Side-chain swaps in a minibinder for a DUF2218 protein

The binder covers a patch of helices and loops on a DUF2218 domain-containing protein from Alphaproteobacteria. This surface combines phenylalanines and histidines with positively charged lysines and arginines.

Target sequence: MNDQTSSPAAARSTAEVPTASASKYLQQLCKHFQHKVPATFNAYAGRISFPAGDCDLSADDGVLKMTVTAKVASDLAQLQDIVDRHLVRFAFREELKVVWQKA

Starting minibinder, 93 residues: LKGIDKEDLISATREIYSRLSKLDVSKDVRSLIDNLESKVNNLDSYTLEEAEDVLDELLNIALIMEDEGEWGPETEEERKEIYGLFSKFFKGQ

Backbone model:
Amino acid sequence: MNDQTSSPAAARSTAEVPTASASKYLQQLCKHFQHKVPATFNAYAGRISFPAGDCDLSADDGVLKMTVTAKVASDLAQLQDIVDRHLVRFAFREELKVVWQKA
Amino acid sequence: LKGIDKEDLISATREIYSRLSKLDVSKDVRSLIDNLESKVNNLDSYTLEEAEDVLDELLNIALIMEDEGEWGPETEEERKEIYGLFSKFFKGQ
């Protein structure tokens, strides 16, 4: 029978980053982390499965959307930091604002 | 500041590749560096955007080396030189 119970300890946060290079950065992020953790992606969507939780990415109409879901709420800041540190490094030619919103 | 000079970008990209190629690195990082050889050899024939893509791939390798702990005391001077070359194109973040 179905167990509908989801984990109440999970915490989620989303950032939407306007950039003409959204698909490029999505693919760079996924390719980078694919070296160490499971990652699947195409030009429009991706998922990186860190030990502490997942990062879901989408690139649509000049917006890079990143959603981190931490298995334990106290790890949310770590996931946000891992993702945005790498994003701003890949985006060294432009100034990106990454603002995380709690879901 | 002016826009990116293609000649300057190509020169920096070539120098970064050359310096990375000389490092003692893991088999996986070596493979990533070696896979760029053909692209680096063809930089003069690339558009600015294509050359920028090669620079981006080199940055990815340097960041993998950070994450994997492959930079150490014996490579610290080279690490500084390599990031110095990238910094010519930073926006100041």

All structures and outcomes here are computed rather than measured, and reflect how a structure prediction model rates each variant's interface. Every swap is made in the binder. Each design is compared with the parent sequence, the best so far, which stays the same unless a swap is said to carry forward.

1. What does Q93E do to a binder loop glutamine that only grazes target Glu95? Prediction: The model sees essentially no change. The new glutamate has no lasting contact with the target, which probably explains why its charge matters little.

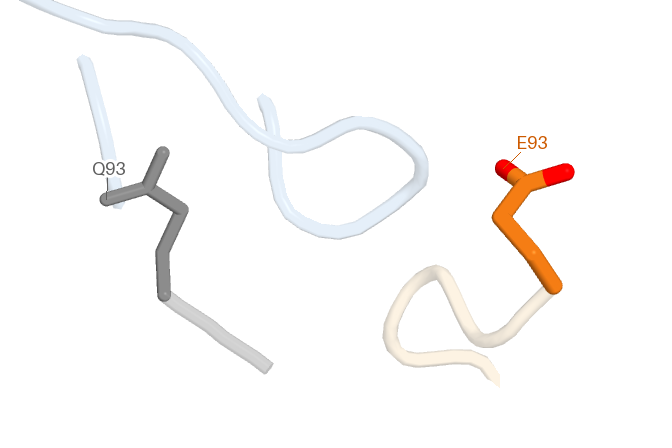
Q93E, with the old binder laid onto the new pose, shows the old side chain in gray and the new in orange; target residues, blue in close-ups, are too distant to draw here. These views use one predicted model apiece and draw its polar contacts as dashes; some don't hold up in repeat predictions, and the text doesn't count them.

2. Does R14K matter in helix 1, where binder Arg14 makes no steady target contact? Prediction: Binding is about as likely as before, by the model. Lysine keeps the positive charge and likewise stays off the interface.

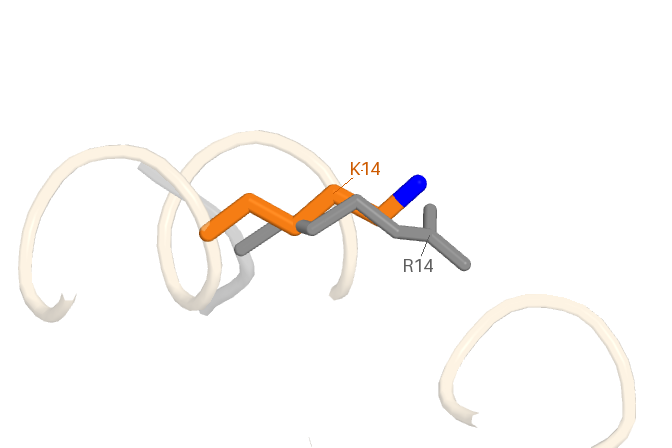
R14K, with no target residue near enough to draw.

3. What if Q93N shortens the binder glutamine that brushes target Glu95? Prediction: The swap is computed to be neutral. Asparagine finds no steady partner, again suggesting that the binder's last residue contributes little.

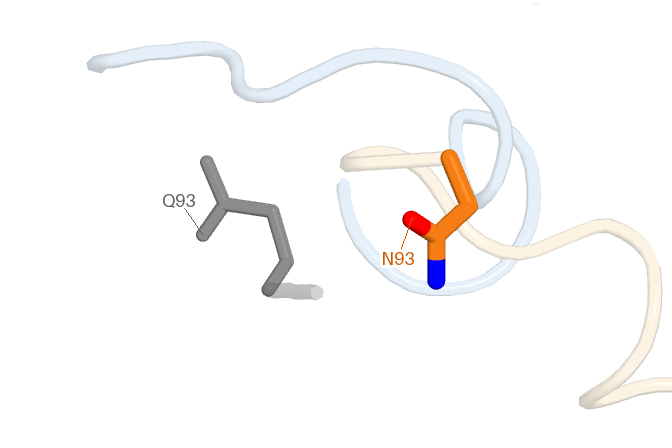
Q93N, with the old binder laid onto the new pose and no target residue in range.

4. How do E52K and D53A fare in helix 3, where binder Glu52 lightly touches target Arg93 and binder Asp53 lightly touches target Lys24? Prediction: The pair is a predicted loss. The model cannot place this binder with confidence. Removing two acids and adding a lysine plausibly suits this positive patch poorly, though neither swap is tested alone.

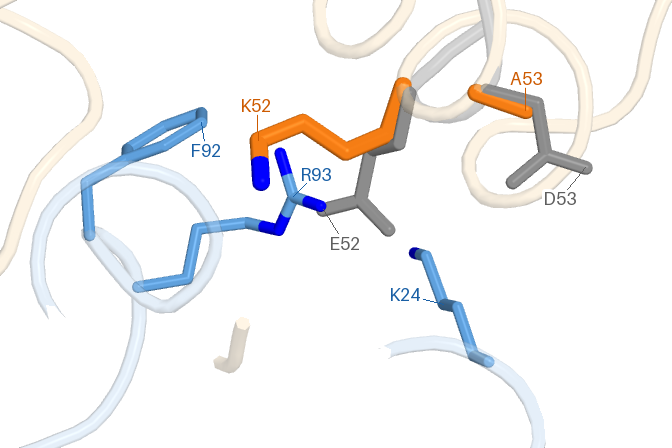
E52K and D53A, laid onto the parent's pose beside target Lys24, Phe92 and Arg93.

5. What follows when D56V replaces the helix 3 aspartate that forms salt bridges with target Lys24 and Arg93? Prediction: This design is less likely to bind, by the model. No reliable bound arrangement emerges. Valine cannot pair with either positive side chain, which is the likely cost.

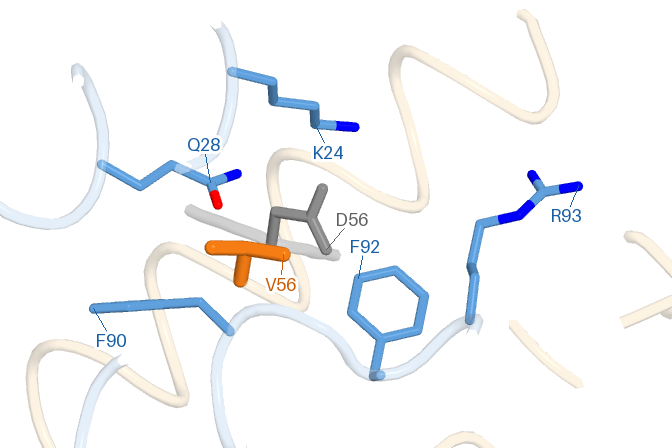
D56V among target Lys24, Gln28, Phe90, Phe92 and Arg93.

6. What comes of D53E with L55D, when binder Asp53 skims target Lys24 and binder Leu55 rests against target Phe92? Prediction: Together they leave modelled binding about level. Binder Glu53 has no steady contact, while binder Asp55 forms a salt bridge with target Arg93. That arginine now lies against binder Phe90 instead of binder Lys91. The new charge pair may offset the lost hydrophobic contact.

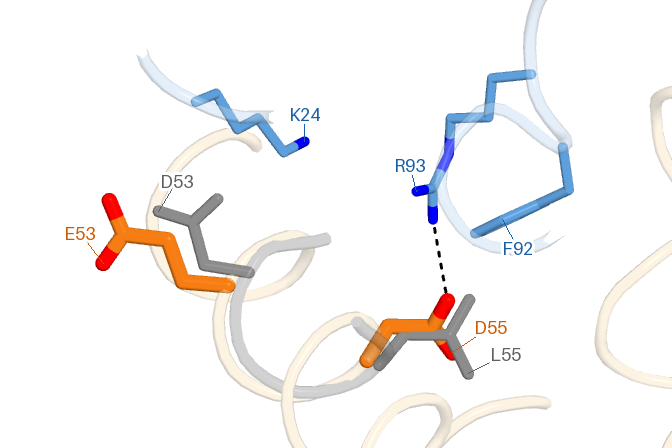
L55D and D53E near target Lys24, Phe92 and Arg93.

7. Do I4V and F90I alter binding, given that binder Ile4 has no steady contact and binder Phe90, also in a loop, leans on target Phe92? Prediction: There is no clear predicted gain or loss. Binder Val4 stays uninvolved, binder Ile90 still meets target Phe92, and binder Leu1 reaches target Arg93. One sizeable hydrophobic residue seems to behave much like another at position 90.

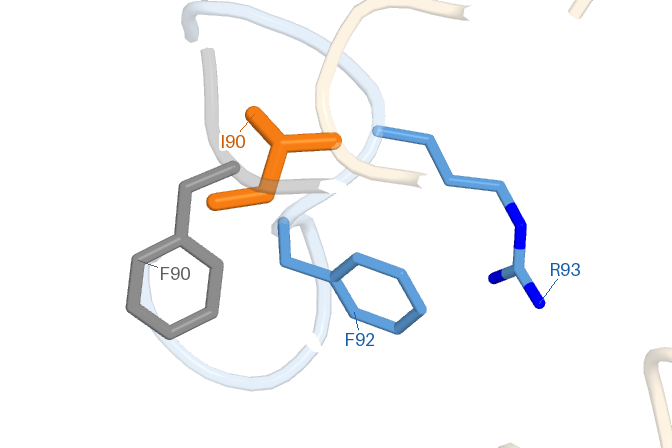
F90I beside target Phe92 and Arg93.

8. What does K91N do to the binder loop lysine that lies against target Arg93 and Glu94 and shares a backbone hydrogen bond with target Phe92? Prediction: The model rates it about even with the parent sequence. Asparagine only brushes target Phe92, Arg93 and Glu95. Binder Glu66 gains a salt bridge with target Arg89, which may compensate.

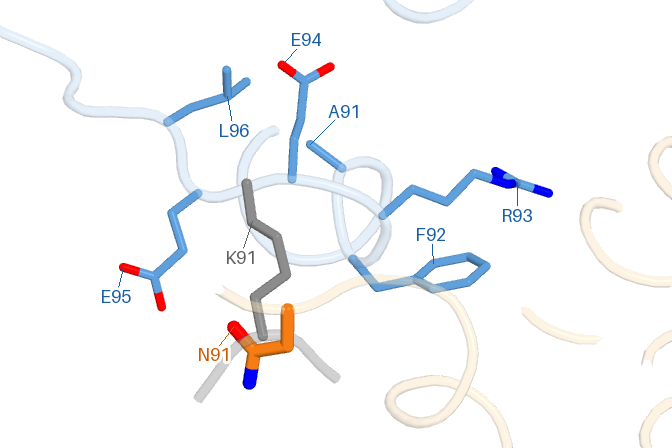
K91N along the target stretch from Ala91 to Leu96.

9. What happens when F90A removes the binder loop ring that sits against target Phe92? Prediction: The result is a large predicted gain, and F90A carries forward. Alanine lightly touches target Phe92 and Arg93. Binder Glu57 gains a salt bridge with target Lys31, while binder Lys91 leaves target Arg93. A small side chain here may let the rest of the binder settle more comfortably.

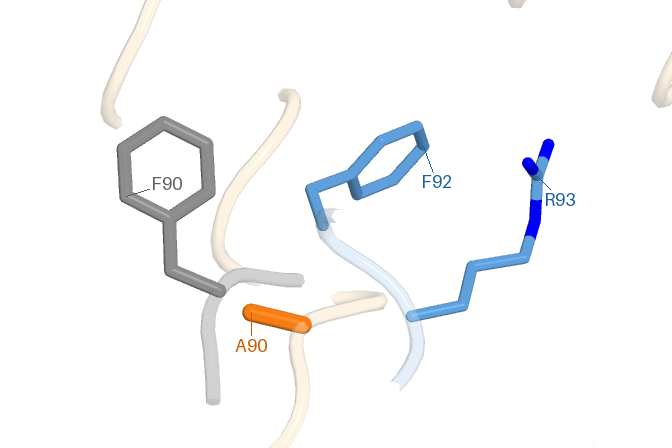
F90A next to target Phe92 and Arg93.

10. How does A90Y fare in place of the alanine that grazes target Phe92 and Arg93? Prediction: It is computed to be strongly unfavorable. The binder sits differently, with the tyrosine against target His35 and Lys36. The large ring probably fits poorly in the parent's arrangement.

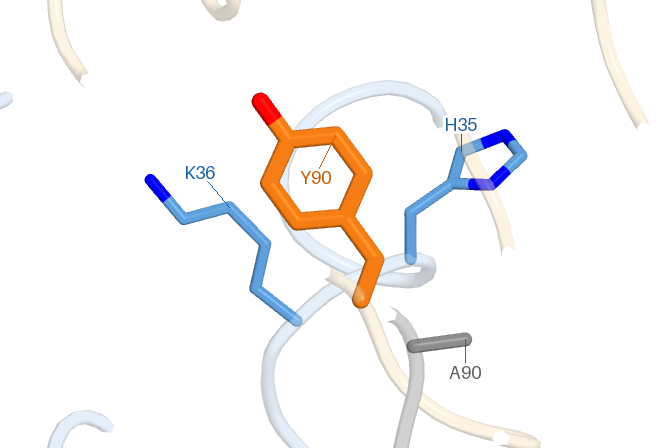
A90Y near target His35 and Lys36, with the old binder laid onto the new pose.

11. What if E68D shortens the helix 3 glutamate that lies along target Lys36 and forms a salt bridge with it? Prediction: The design is more likely to bind, by the model, and E68D carries forward alongside F90A. Aspartate keeps the salt bridge and adds a hydrogen bond to target His35, while binder Lys91 returns to target Arg93. The shorter acid appears better placed to reach both the histidine and the lysine.

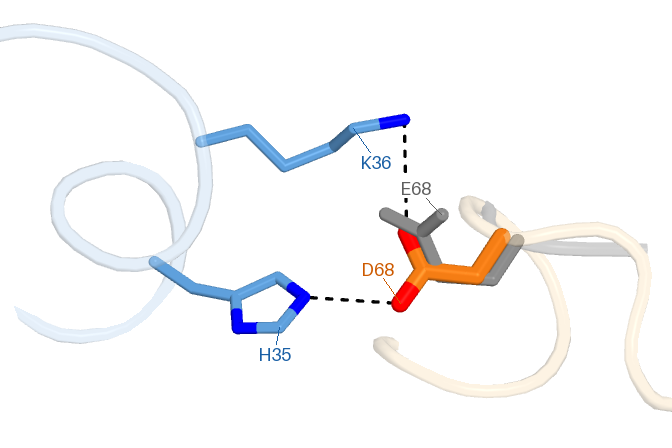
E68D with target His35 and Lys36.

12. What does E52D change, now that binder Glu52 holds target Arg93 through a salt bridge and a backbone hydrogen bond? Prediction: Computed binding hardly moves. Aspartate pairs with both target Lys24 and Arg93, but the backbone bond goes. Binder Tyr83 also loses its hydrogen bond to target Arg89, and binder Lys91 leaves target Arg93. These changes may roughly cancel.

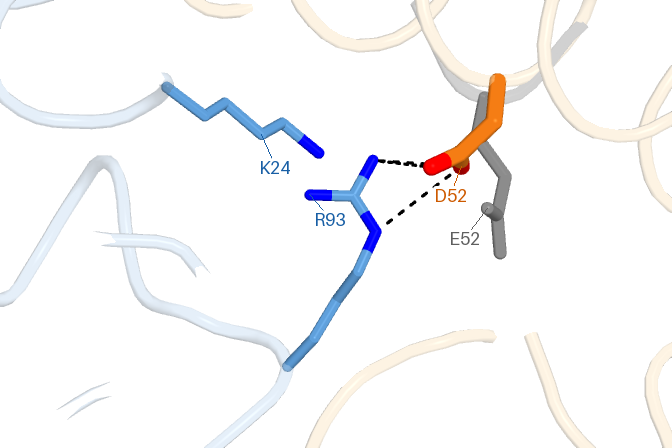
E52D with target Lys24 and Arg93.

13. What happens when A90F restores the original ring where alanine just touches target Phe92 and Arg93? Prediction: A large predicted loss follows. The ring meets target Phe92 again, while binder Asp67 no longer sits snugly against target His86. Bulk at position 90 seems to disturb the fit elsewhere.

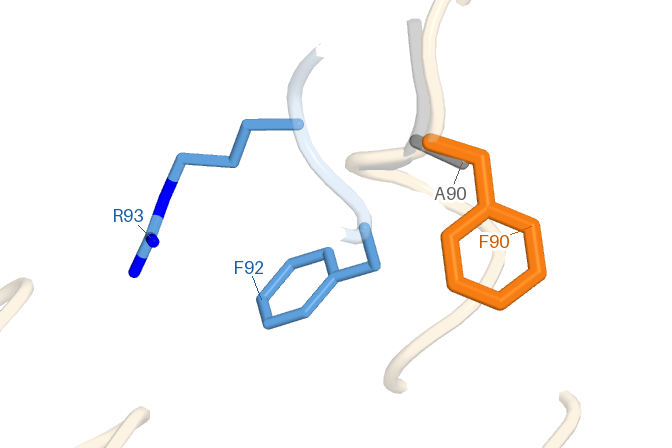
A90F beside target Phe92 and Arg93.

14. How does L63F affect the helix 3 position where leucine nestles against target Arg89 and Phe90? Prediction: Binding becomes far less likely, by the model. The binder's placement is too uncertain to assign contacts. A rigid aromatic ring may be too large for the space that leucine fills.

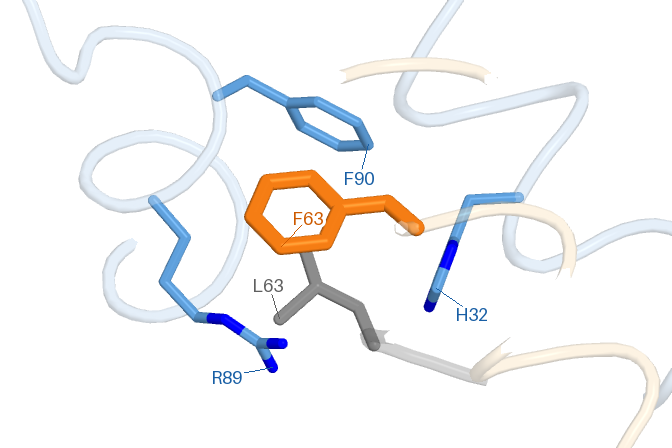
L63F among target His32, Arg89 and Phe90.

15. What results from D67L, at the helix 3 aspartate that hydrogen-bonds to target His32 and His86 and rests against the latter? Prediction: The swap is computed to be highly unfavorable. The model finds no convincing complex. Leucine is branched like aspartate but its side chain cannot form hydrogen bonds, probably leaving both histidines without their partner.

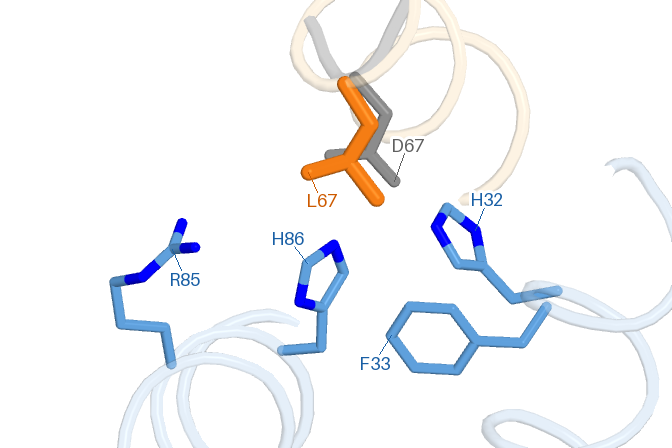
D67L, laid onto the parent's pose near target His32, Phe33, Arg85 and His86.

16. What do I64L and E66Y do, when binder Ile64 sits against target His32 and His35 and binder Glu66 forms a salt bridge with target Arg89? Prediction: The pair brings a large predicted loss. Leucine keeps both histidine contacts. Tyrosine lies against target Arg89 without pairing with its charge, and binder Tyr83 loses its hydrogen bond to that arginine. The lost polar contacts are a plausible cause, but the two swaps cannot be separated.

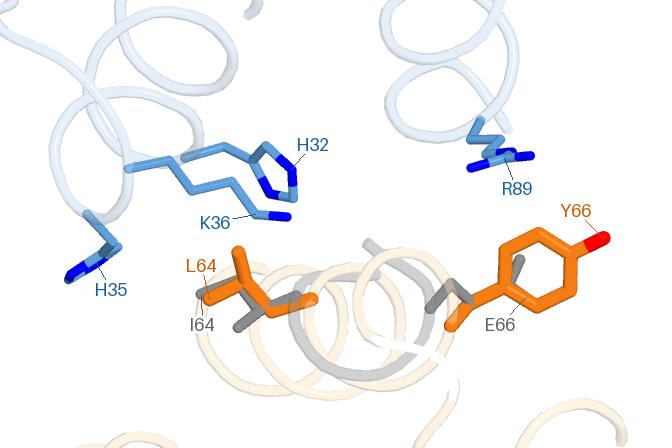
I64L and E66Y with target His32, His35, Lys36 and Arg89.

17. What comes of D28Y with F86I, where binder Asp28 in helix 2 meets target His35 and binder Phe86 in helix 4 skims target Phe92? Prediction: The pair is computed to be favorable, and both swaps carry forward. Tyrosine rests on target His35, and isoleucine makes fuller contact with target Phe92. A broader surface against the histidine, a closer hydrophobic fit, or both could be responsible.

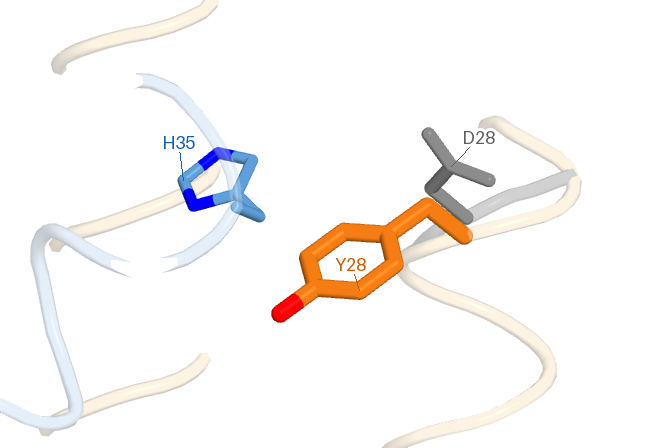
D28Y beside target His35.

18. What if D67S puts serine in place of the aspartate that hydrogen-bonds to target His32 and His86? Prediction: By the model, this design is much less likely to bind. Serine bonds only to target His32. Binder Asp68 moves against target His35, but binder Leu59 leaves target Phe90 and binder Arg79 approaches the like charge of target Arg89. As with D67L, the position seems to need an acid that spans both histidines.

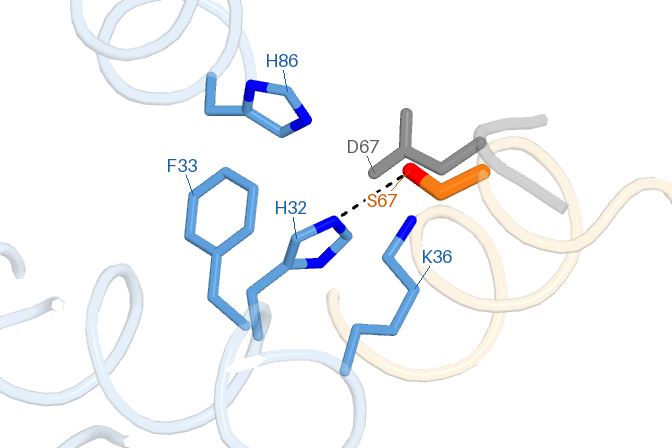
D67S among target His32, Phe33, Lys36 and His86.

19. How does L59Y fare at the helix 3 leucine that sits against target Phe90 and Phe92? Prediction: The predicted loss is large. Tyrosine touches target Arg89 and Phe92 and hydrogen-bonds to the arginine's backbone, but gives up target Phe90. Binder Leu55 and Asp56 gain contact with target Phe92, while binder Glu66 and Tyr83 lose their bonds to target Arg89. The longer side chain probably disrupts both the hydrophobic fit and the neighboring polar contacts.

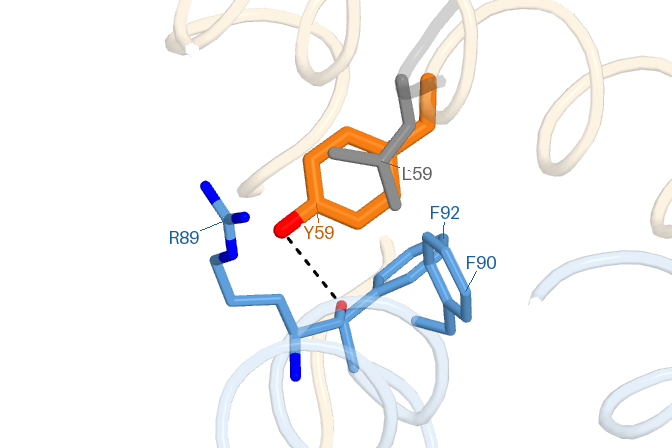
L59Y with target Arg89, Phe90 and Phe92.

The best overall is design 17, which carries D28Y, E68D, F86I and F90A. By the model, it is far more likely to bind than the start, and its interface is predicted with confidence.

Final sequence: LKGIDKEDLISATREIYSRLSKLDVSKYVRSLIDNLESKVNNLDSYTLEEAEDVLDELLNIALIMEDDGEWGPETEEERKEIYGLISKFAKGQ

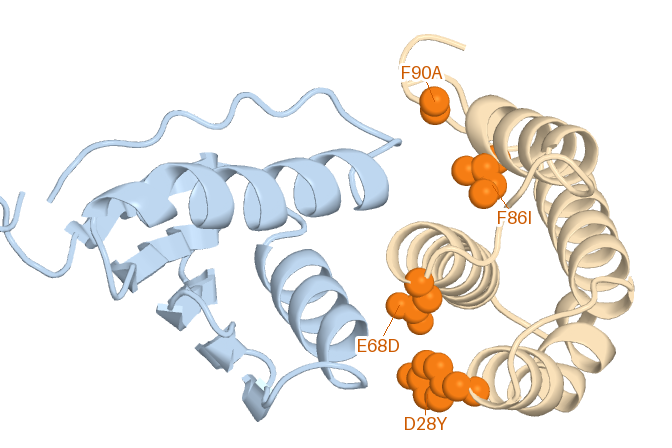
The whole final complex, with the target pale blue, the binder pale orange and side chains that differ from the start as orange spheres.

The predictions favor a binder whose helix 3 carries most of the interface, with medium-sized hydrophobic residues at its center. Binder Leu59 and Leu63 together cover target Arg89, Phe90 and Phe92, and the aromatic swap tried at each is strongly unfavorable. Binder Asn60 and Ile64 sit against target His32, though neither is tested alone.

Around this center, the model favors acids facing the target's basic residues and histidines. Binder Asp56 pairs with target Lys24 and Arg93, flanked by acids at binder positions 52 and 53. Binder Asp67 spans target His32 and His86, and binder Glu66 pairs with target Arg89. At binder position 68, aspartate is preferred to glutamate beside target His35 and Lys36.

Outside helix 3, the predictions favor a small alanine at binder position 90, and binder Tyr28 and Ile86 as a pair. The swaps tried at binder positions 4, 14, 55, 91 and 93 make little computed difference. By the model, the things to avoid are bulk at binder position 90, aromatic rings at 59 and 63, and stripping acids from helix 3, especially Asp67.